Substitutions in a minibinder against a Chlorobiaceae universal stress protein

The target was a universal stress protein from Chlorobiaceae.

Target sequence: MFKITTILCPVDFSDASLMAIKYAREFAAATGASIFLLHIVEPVPMPPVDTSLNYVEIEEVLEKAAEKDLNALKNSLLSEGVKVDGTMETGKAADIILEKASKLNANFIIMGSHGRKGLNRLIMGSVADAVIRRSDCPVLIVKSGEKEFIDGK

Starting minibinder: MKKKKERIAKFLEELLELHEEFKKIKKEIEEAEKEGDEEAAEKLREEMRKLWKELIKFEFPGAPVKFEFDGNRFIIEISKEFFELLEE

Structure prediction before any mutation:
Amino acid sequence: MFKITTILCPVDFSDASLMAIKYAREFAAATGASIFLLHIVEPVPMPPVDTSLNYVEIEEVLEKAAEKDLNALKNSLLSEGVKVDGTMETGKAADIILEKASKLNANFIIMGSHGRKGLNRLIMGSVADAVIRRSDCPVLIVKSGEKEFIDGK
Amino acid sequence: MKKKKERIAKFLEELLELHEEFKKIKKEIEEAEKEGDEEAAEKLREEMRKLWKELIKFEFPGAPVKFEFDGNRFIIEISKEFFELLEE
Repeated sequence: MFKITTILCPVDFSDASLMAIKYAREFAAATGASIFLLHIVEPVPMPPVDTSLNYVEIEEVLEKAAEKDLNALKNSLLSEGVKVDGTMETGKAADIILEKASKLNANFIIMGSHGRKGLNRLIMGSVADAVIRRSDCPVLIVKSGEKEFIDGK
Repeated sequence: MKKKKERIAKFLEELLELHEEFKKIKKEIEEAEKEGDEEAAEKLREEMRKLWKELIKFEFPGAPVKFEFDGNRFIIEISKEFFELLEE
């Protein structure tokens, strides 16, 4: 009755989000579910004044870096036999996550408890909190942990 | 390895079933409250508490999976130690 087909993983390449993807990998391997990676770019309200650089060039560099990181993550999961897809979207992170979860009929959202600049690992990040409050599917929260007993290889 | 995958799949299936049950009961509570039937709402809240107790009776201090009930939603926290336990 409850067929597990899709796991949505928001990723900002923080330690917490990358750990969440490690969980999603194991869950996908156990169930045959596909993973959908979602990287959200928040709009920059006003770029710094720069007389030597072009905003288009700066945005292209940042976009290519994020796309490269996302593709590397997708390829890593594919090499392990996991069905994976992913996209980058611009907007308010919680809204985009919830909209995507609905469109995909995701069985789970697996995400980190705080973002890339996690200033206080003891406090739930605003995006995670908003997703938890509003999600119609289970949200599994992964913390980067206070103790690390397993080194990555 | 097949033991680990089976335990993970079972865990996730049970989690989805439980989540759906919480959603169903929560909706029924909201309907009872909307109709002003506080006796029915409290009976449903007791059923929700019983369901929660069935889930957590196998938890132990320091468990790699924590289940939290905050009155309105089912919160699941998983530590990295979860996978260490499964690999045994």

All structures and binding changes described here were predicted by computation, and none was measured.

The first design carried Ile76Val, on the binder's second strand, where isoleucine lay against target Leu140 and hydrogen-bonded, backbone to backbone, with Ile141. The substitution was predicted to be advantageous and was carried forward. Valine kept both interactions, so the contacts did not explain the gain, although a smaller branched residue well suited to strands may have fitted more easily.

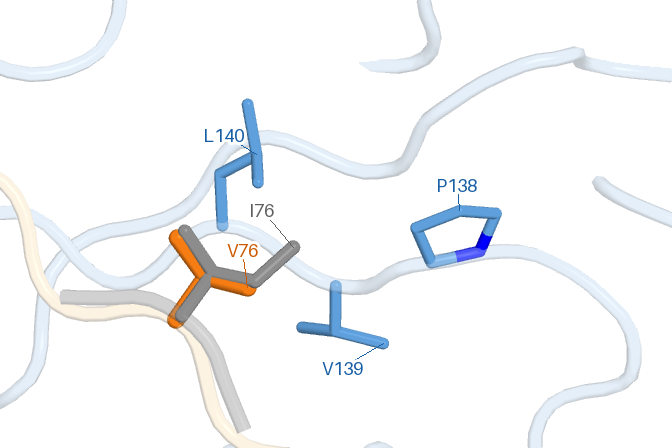
Ile76Val beside target Pro138, Val139 and Leu140, with the old side chain gray, the new one orange and target residues blue. Throughout, dashed lines are the polar contacts of just the one model drawn; the text goes by what most predictions agree on, which may be fewer bonds.

Leu16Tyr + Lys23Leu + Arg73Asn came next. In the binder's first helix, Leu16 touched target Ile4, Asn107, Phe108 and Pro138, and Lys23 hydrogen-bonded to the backbone of target Asp136; the loop residue Arg73 formed a salt bridge with target Asp129. The modelled interaction got weaker than in the best design so far. Tyrosine exchanged Ile4 for Phe2, while the hydrogen bond and salt bridge both disappeared. Losing these polar links could have mattered as much as enlarging residue 16.

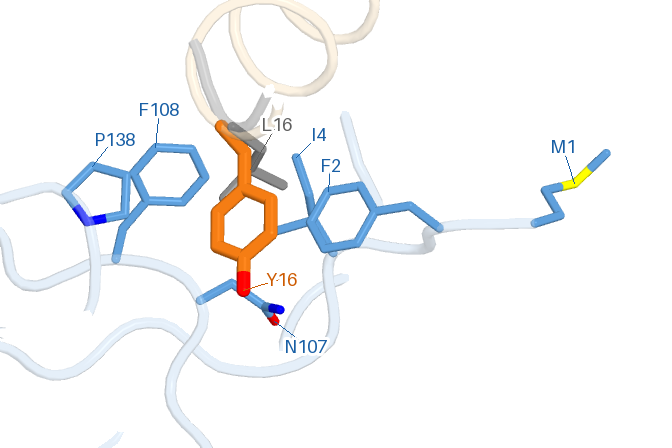
Leu16Tyr with target Phe2, Ile4, Asn107, Phe108 and Pro138.

Ile56Trp + Glu68Asp altered the binder's second helix and first strand, at sites without steady target contact. The calculation favored this design, and both substitutions were retained. Neither new residue engaged the target, and binder Phe82 even lost its contact with target Phe27. Any benefit was presumably indirect, perhaps arising within the binder's own fold.

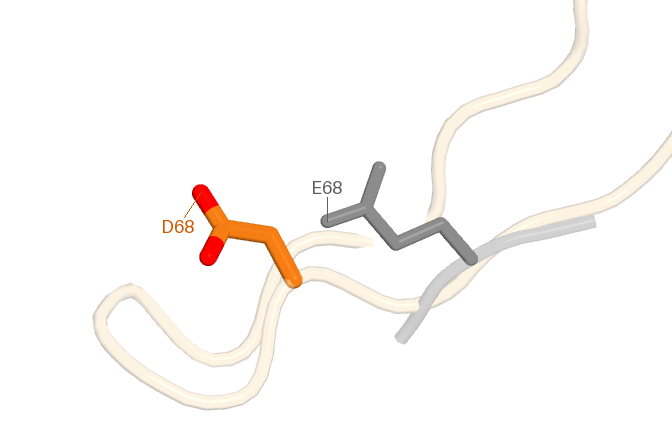
Glu68Asp, with the old binder laid onto the new pose and no target residue near enough to draw.

In Glu13Gln + Pro64Gly + Val65Ile, the original Glu13 of the first helix only grazed target Ile4, while Pro64 in a loop and Val65 in the first strand had no steady partner on the target. The design was superior by the score and became the best so far. Gln13 lay against target Phe2 and hydrogen-bonded to its backbone, and binder Phe82 regained target Phe27. An amide can donate a hydrogen bond to a backbone carbonyl, which a carboxylate cannot. That offered a plausible reason, though the other two substitutions may have contributed.

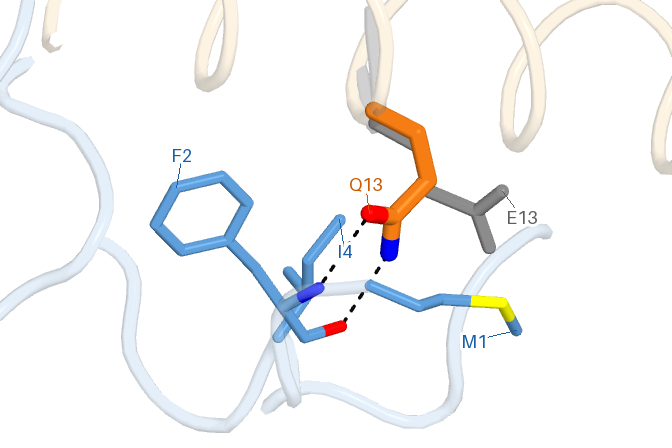
Glu13Gln near target Met1, Phe2 and Ile4.

Glu77Phe replaced a second-strand residue that rested against target Lys143. It was predicted to be tolerated, with essentially no change, and was not adopted. The ring reached target Met124, Ile141 and Phe149 as well as Lys143. The added nonpolar contact may simply have offset the loss of a negative charge near the lysine.

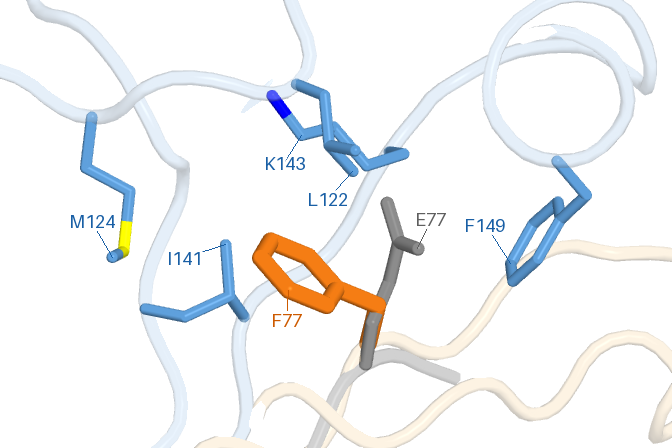
Glu77Phe among target Leu122, Met124, Ile141, Lys143 and Phe149.

The next design combined Lys4Arg + Glu17Asn + Lys80Tyr. In the first helix, Lys4 formed a salt bridge with target Glu26 and Glu17 touched target Phe2; in the third, the backbone of Lys80 hydrogen-bonded to target Tyr23. The calculation disfavored the combination. Arginine preserved the salt bridge, and tyrosine kept the backbone bond while adding contacts with target Met19 and Lys147. Asn17, shorter and less suited to a helix, scarcely reached Phe2, a possible but unisolated cause.

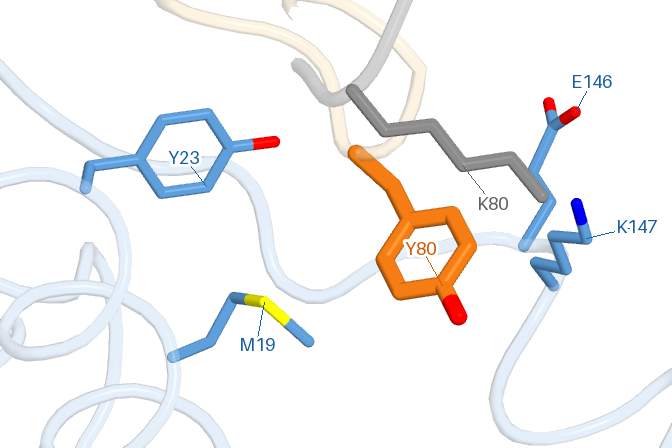
Lys80Tyr with target Met19, Tyr23, Glu146 and Lys147.

Glu20Ile + Glu77Leu removed two binder acids, one in the first helix against target Phe2 and the other beside target Lys143. The result was inferior by the score. Ile20 still touched Phe2 and Leu77 added target Ile141, while binder Lys23 moved its hydrogen bond from the backbone of target Asp136 to that of Ser135. Since position 77 had accepted a nonpolar residue, suspicion fell somewhat more on Ile20.

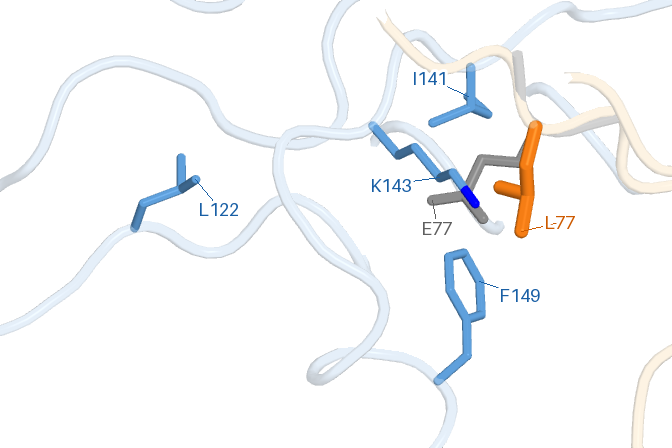
Glu77Leu near target Leu122, Ile141, Lys143 and Phe149.

Leu15Asp + Glu77Asp + Phe82Leu changed a first-helix leucine that sat against target Phe108 and Leu140, the glutamate beside target Lys143, and a third-helix ring touching target Phe27. It was predicted to be severely damaging. No reliable bound arrangement emerged, so new contacts could not be assigned. A charge placed against the nonpolar Phe108 and Leu140 was the likeliest problem, possibly compounded by the smaller residue at 82.

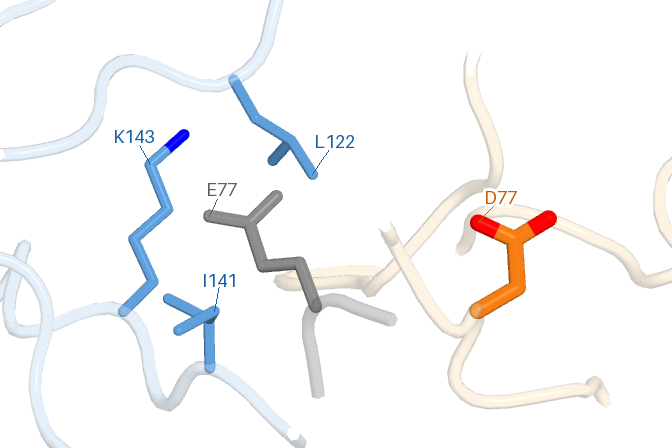
Glu77Asp laid onto the earlier design's pose, with target Leu122, Ile141 and Lys143.

Leu16Phe + Glu17Met + Lys23Tyr lay entirely in the first helix. Leu16 had touched target Phe2, Ile4, Phe108 and Pro138, Glu17 had touched Phe2, and Lys23 had bonded to the Asp136 backbone. The modelled interaction got much weaker. Phe16 gained target Asn107 but lost Phe108, Met17 made no steady contact, Tyr23 merely brushed target Ile132, and binder Glu20 left Phe2. Both designs with a ring at 16 had also removed Lys23, so crowding and the lost hydrogen bond could not be told apart as explanations.

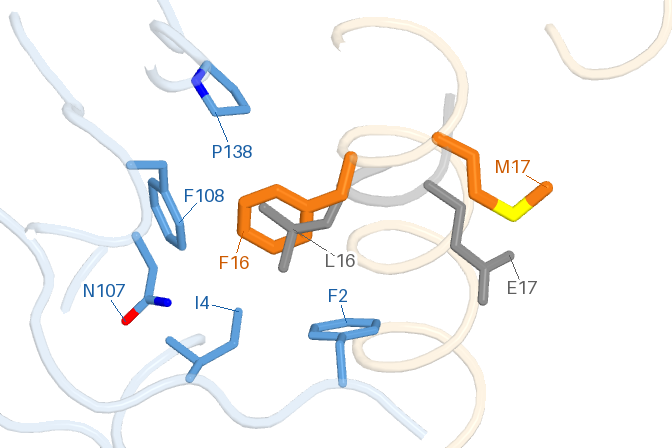
Leu16Phe and Glu17Met with target Phe2, Ile4, Asn107, Phe108 and Pro138.

Phe67Tyr + Arg73Trp paired a first-strand site lacking steady target contact with the arginine that bridged to target Asp129 and lay close to the similarly charged Arg133. This design was disfavored by the calculation. Tyr67 stayed out of the interface, and Trp73 settled against target Ile132 and Arg133. As with asparagine at 73, the salt bridge was gone, suggesting that it was worth more than relief from the neighboring positive charge.

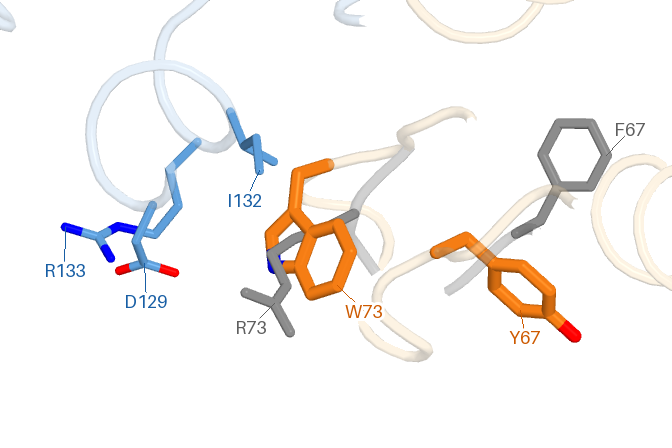
Arg73Trp and Phe67Tyr, with target Asp129, Ile132 and Arg133.

Ile78Tyr + Phe83Asn involved two binder residues that shared target Tyr23 and Phe27. Ile78, in the second strand, also touched target Leu140 and paired its backbone with Ile141, while Phe83, in the third helix, also touched target Glu26. The design was far inferior by the score. The binder shifted, Tyr78 lost the backbone pairing and only skimmed target Lys143, and Asn83 had no steady contact. Enlarging one residue while making the other small and polar probably dismantled a closely fitted hydrophobic cluster.

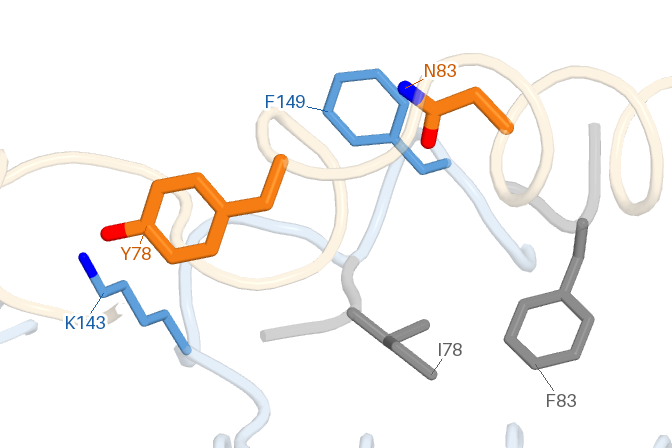
Ile78Tyr and Phe83Asn, with the old binder laid onto the new pose beside target Lys143 and Phe149.

Glu17Gln + Glu20Ile + Glu77Asp changed the two binder glutamates against target Phe2 and the one beside target Lys143. It was predicted to be damaging. Gln17 and Ile20 both kept touching Phe2, and Asp77 even formed a salt bridge with Lys143, so the contacts gave no clear explanation. Isoleucine at 20 had now accompanied two setbacks, though it was never tested alone.

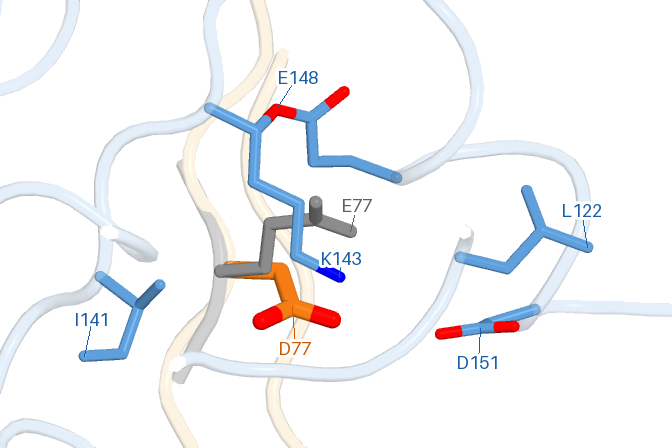
Glu77Asp with target Leu122, Ile141, Lys143, Glu148 and Asp151.

Gln13Met + Ile78Trp replaced the binder amide bonded to the backbone of target Phe2 and the isoleucine set against target Tyr23, Phe27 and Leu140. The calculation strongly disfavored it. Met13 touched target Phe2 and Ile4 but made no hydrogen bond. Trp78 retained only Tyr23 and, like tyrosine before it, lost the backbone pairing with target Ile141. A large ring there probably kept the two strands apart.

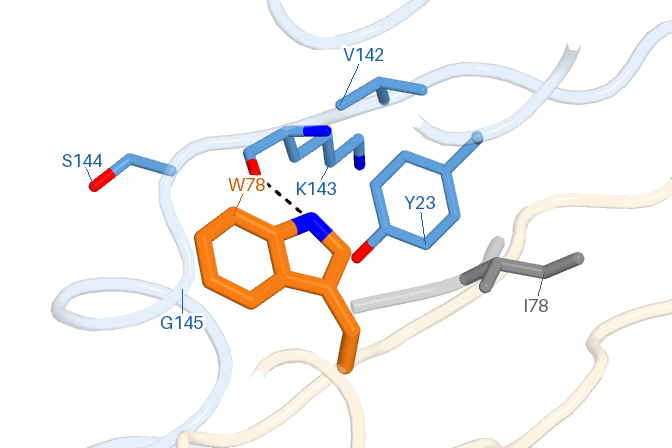
Ile78Trp, with the old binder laid onto the new pose near target Tyr23, Val142, Lys143, Ser144 and Gly145.

Lys5Glu + Leu12Glu put acids into the first helix, where Lys5 had rested on target Ala29 and Ala30, and Leu12 on target Phe27 and Phe108. The modelled interaction became far weaker, and the binder could not be placed with confidence. Burying a carboxylate against two aromatic rings was the probable cost, although the charge reversal at 5 may have added to it.

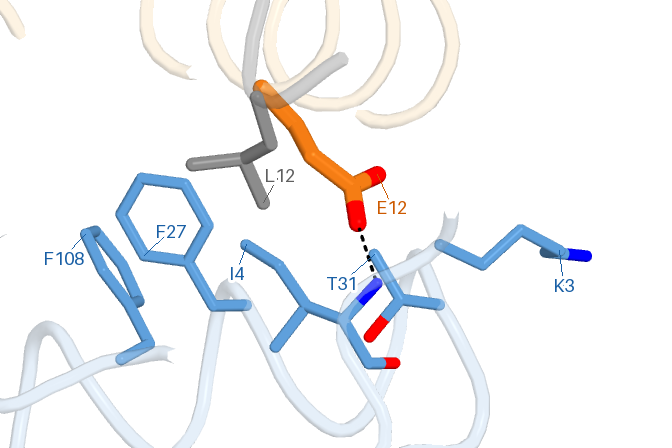
Leu12Glu with target Lys3, Ile4, Phe27, Thr31 and Phe108.

Ala9Ser + Leu12Phe changed the same leucine on target Phe27 and Phe108, along with a nearby alanine that lightly touched target Ala30 and Thr31. The design was inferior to the best so far by the score. Ser9 grazed only Thr31, whereas Phe12 kept both aromatic partners and added target Ile4, Thr31 and Leu140. The wider contact did not account for the decline; the ring may have crowded the site, or serine may have destabilized the helix.

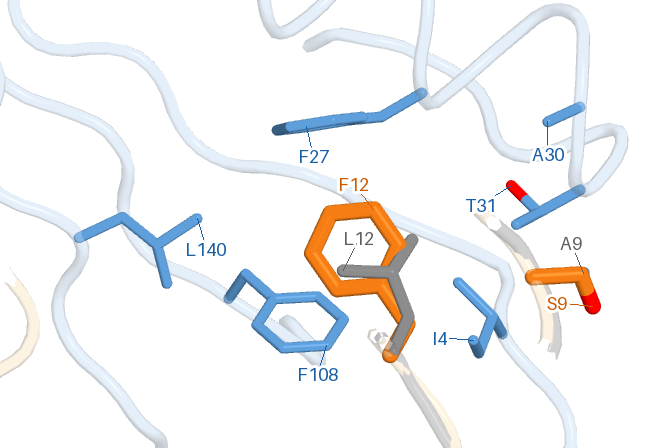
Leu12Phe and Ala9Ser with target Ile4, Phe27, Ala30, Thr31, Phe108 and Leu140.

The best design overall therefore carried Glu13Gln + Ile56Trp + Pro64Gly + Val65Ile + Glu68Asp + Ile76Val. It was far superior to the starting design by the score, and its interface was predicted with confidence.

Final minibinder: MKKKKERIAKFLQELLELHEEFKKIKKEIEEAEKEGDEEAAEKLREEMRKLWKELWKFEFPGAGIKFDFDGNRFIVEISKEFFELLEE

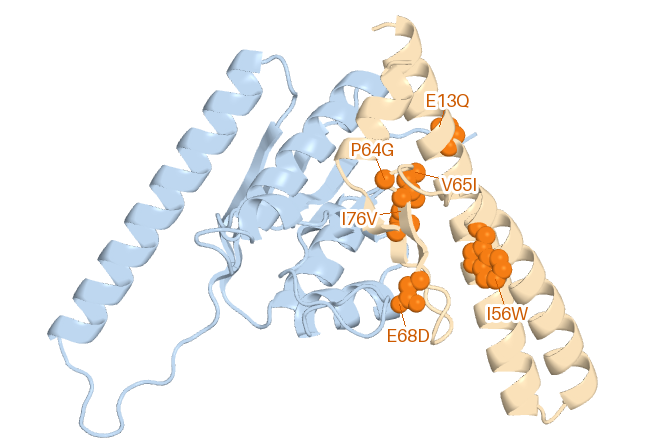
The final complex, with the target pale blue, the binder pale orange and side chains that differ from the start as orange spheres.

The predictions favored a binder that covered the target's hydrophobic surface at Tyr23, Phe27, Phe108, Pro138 and Leu140 with side chains of the right size: leucines at 12, 15 and 16, valine at 76, isoleucine at 78 and phenylalanines at 82 and 83. Binder positions 76 and 78 also paired their backbones with target Ile141. Around this core, the favored design used polar binder residues, with Gln13 and Lys23 bonding to the backbones of target Phe2 and Asp136, and Lys4 and Arg73 bridging to target Glu26 and Asp129. Binder Glu17 and Glu20 flanked target Phe2, while position 77 accepted either glutamate or phenylalanine.

The features to avoid, inferred from designs with several substitutions at once, were acids at binder positions 12 and 15, large rings at 78, a small polar residue at 83, and loss of Lys23 or Arg73. Rings at 12 and 16 and isoleucine at 20 were also suspect. Against this target, the calculation appeared to reward close fit and intact hydrogen bonds more than additional contact.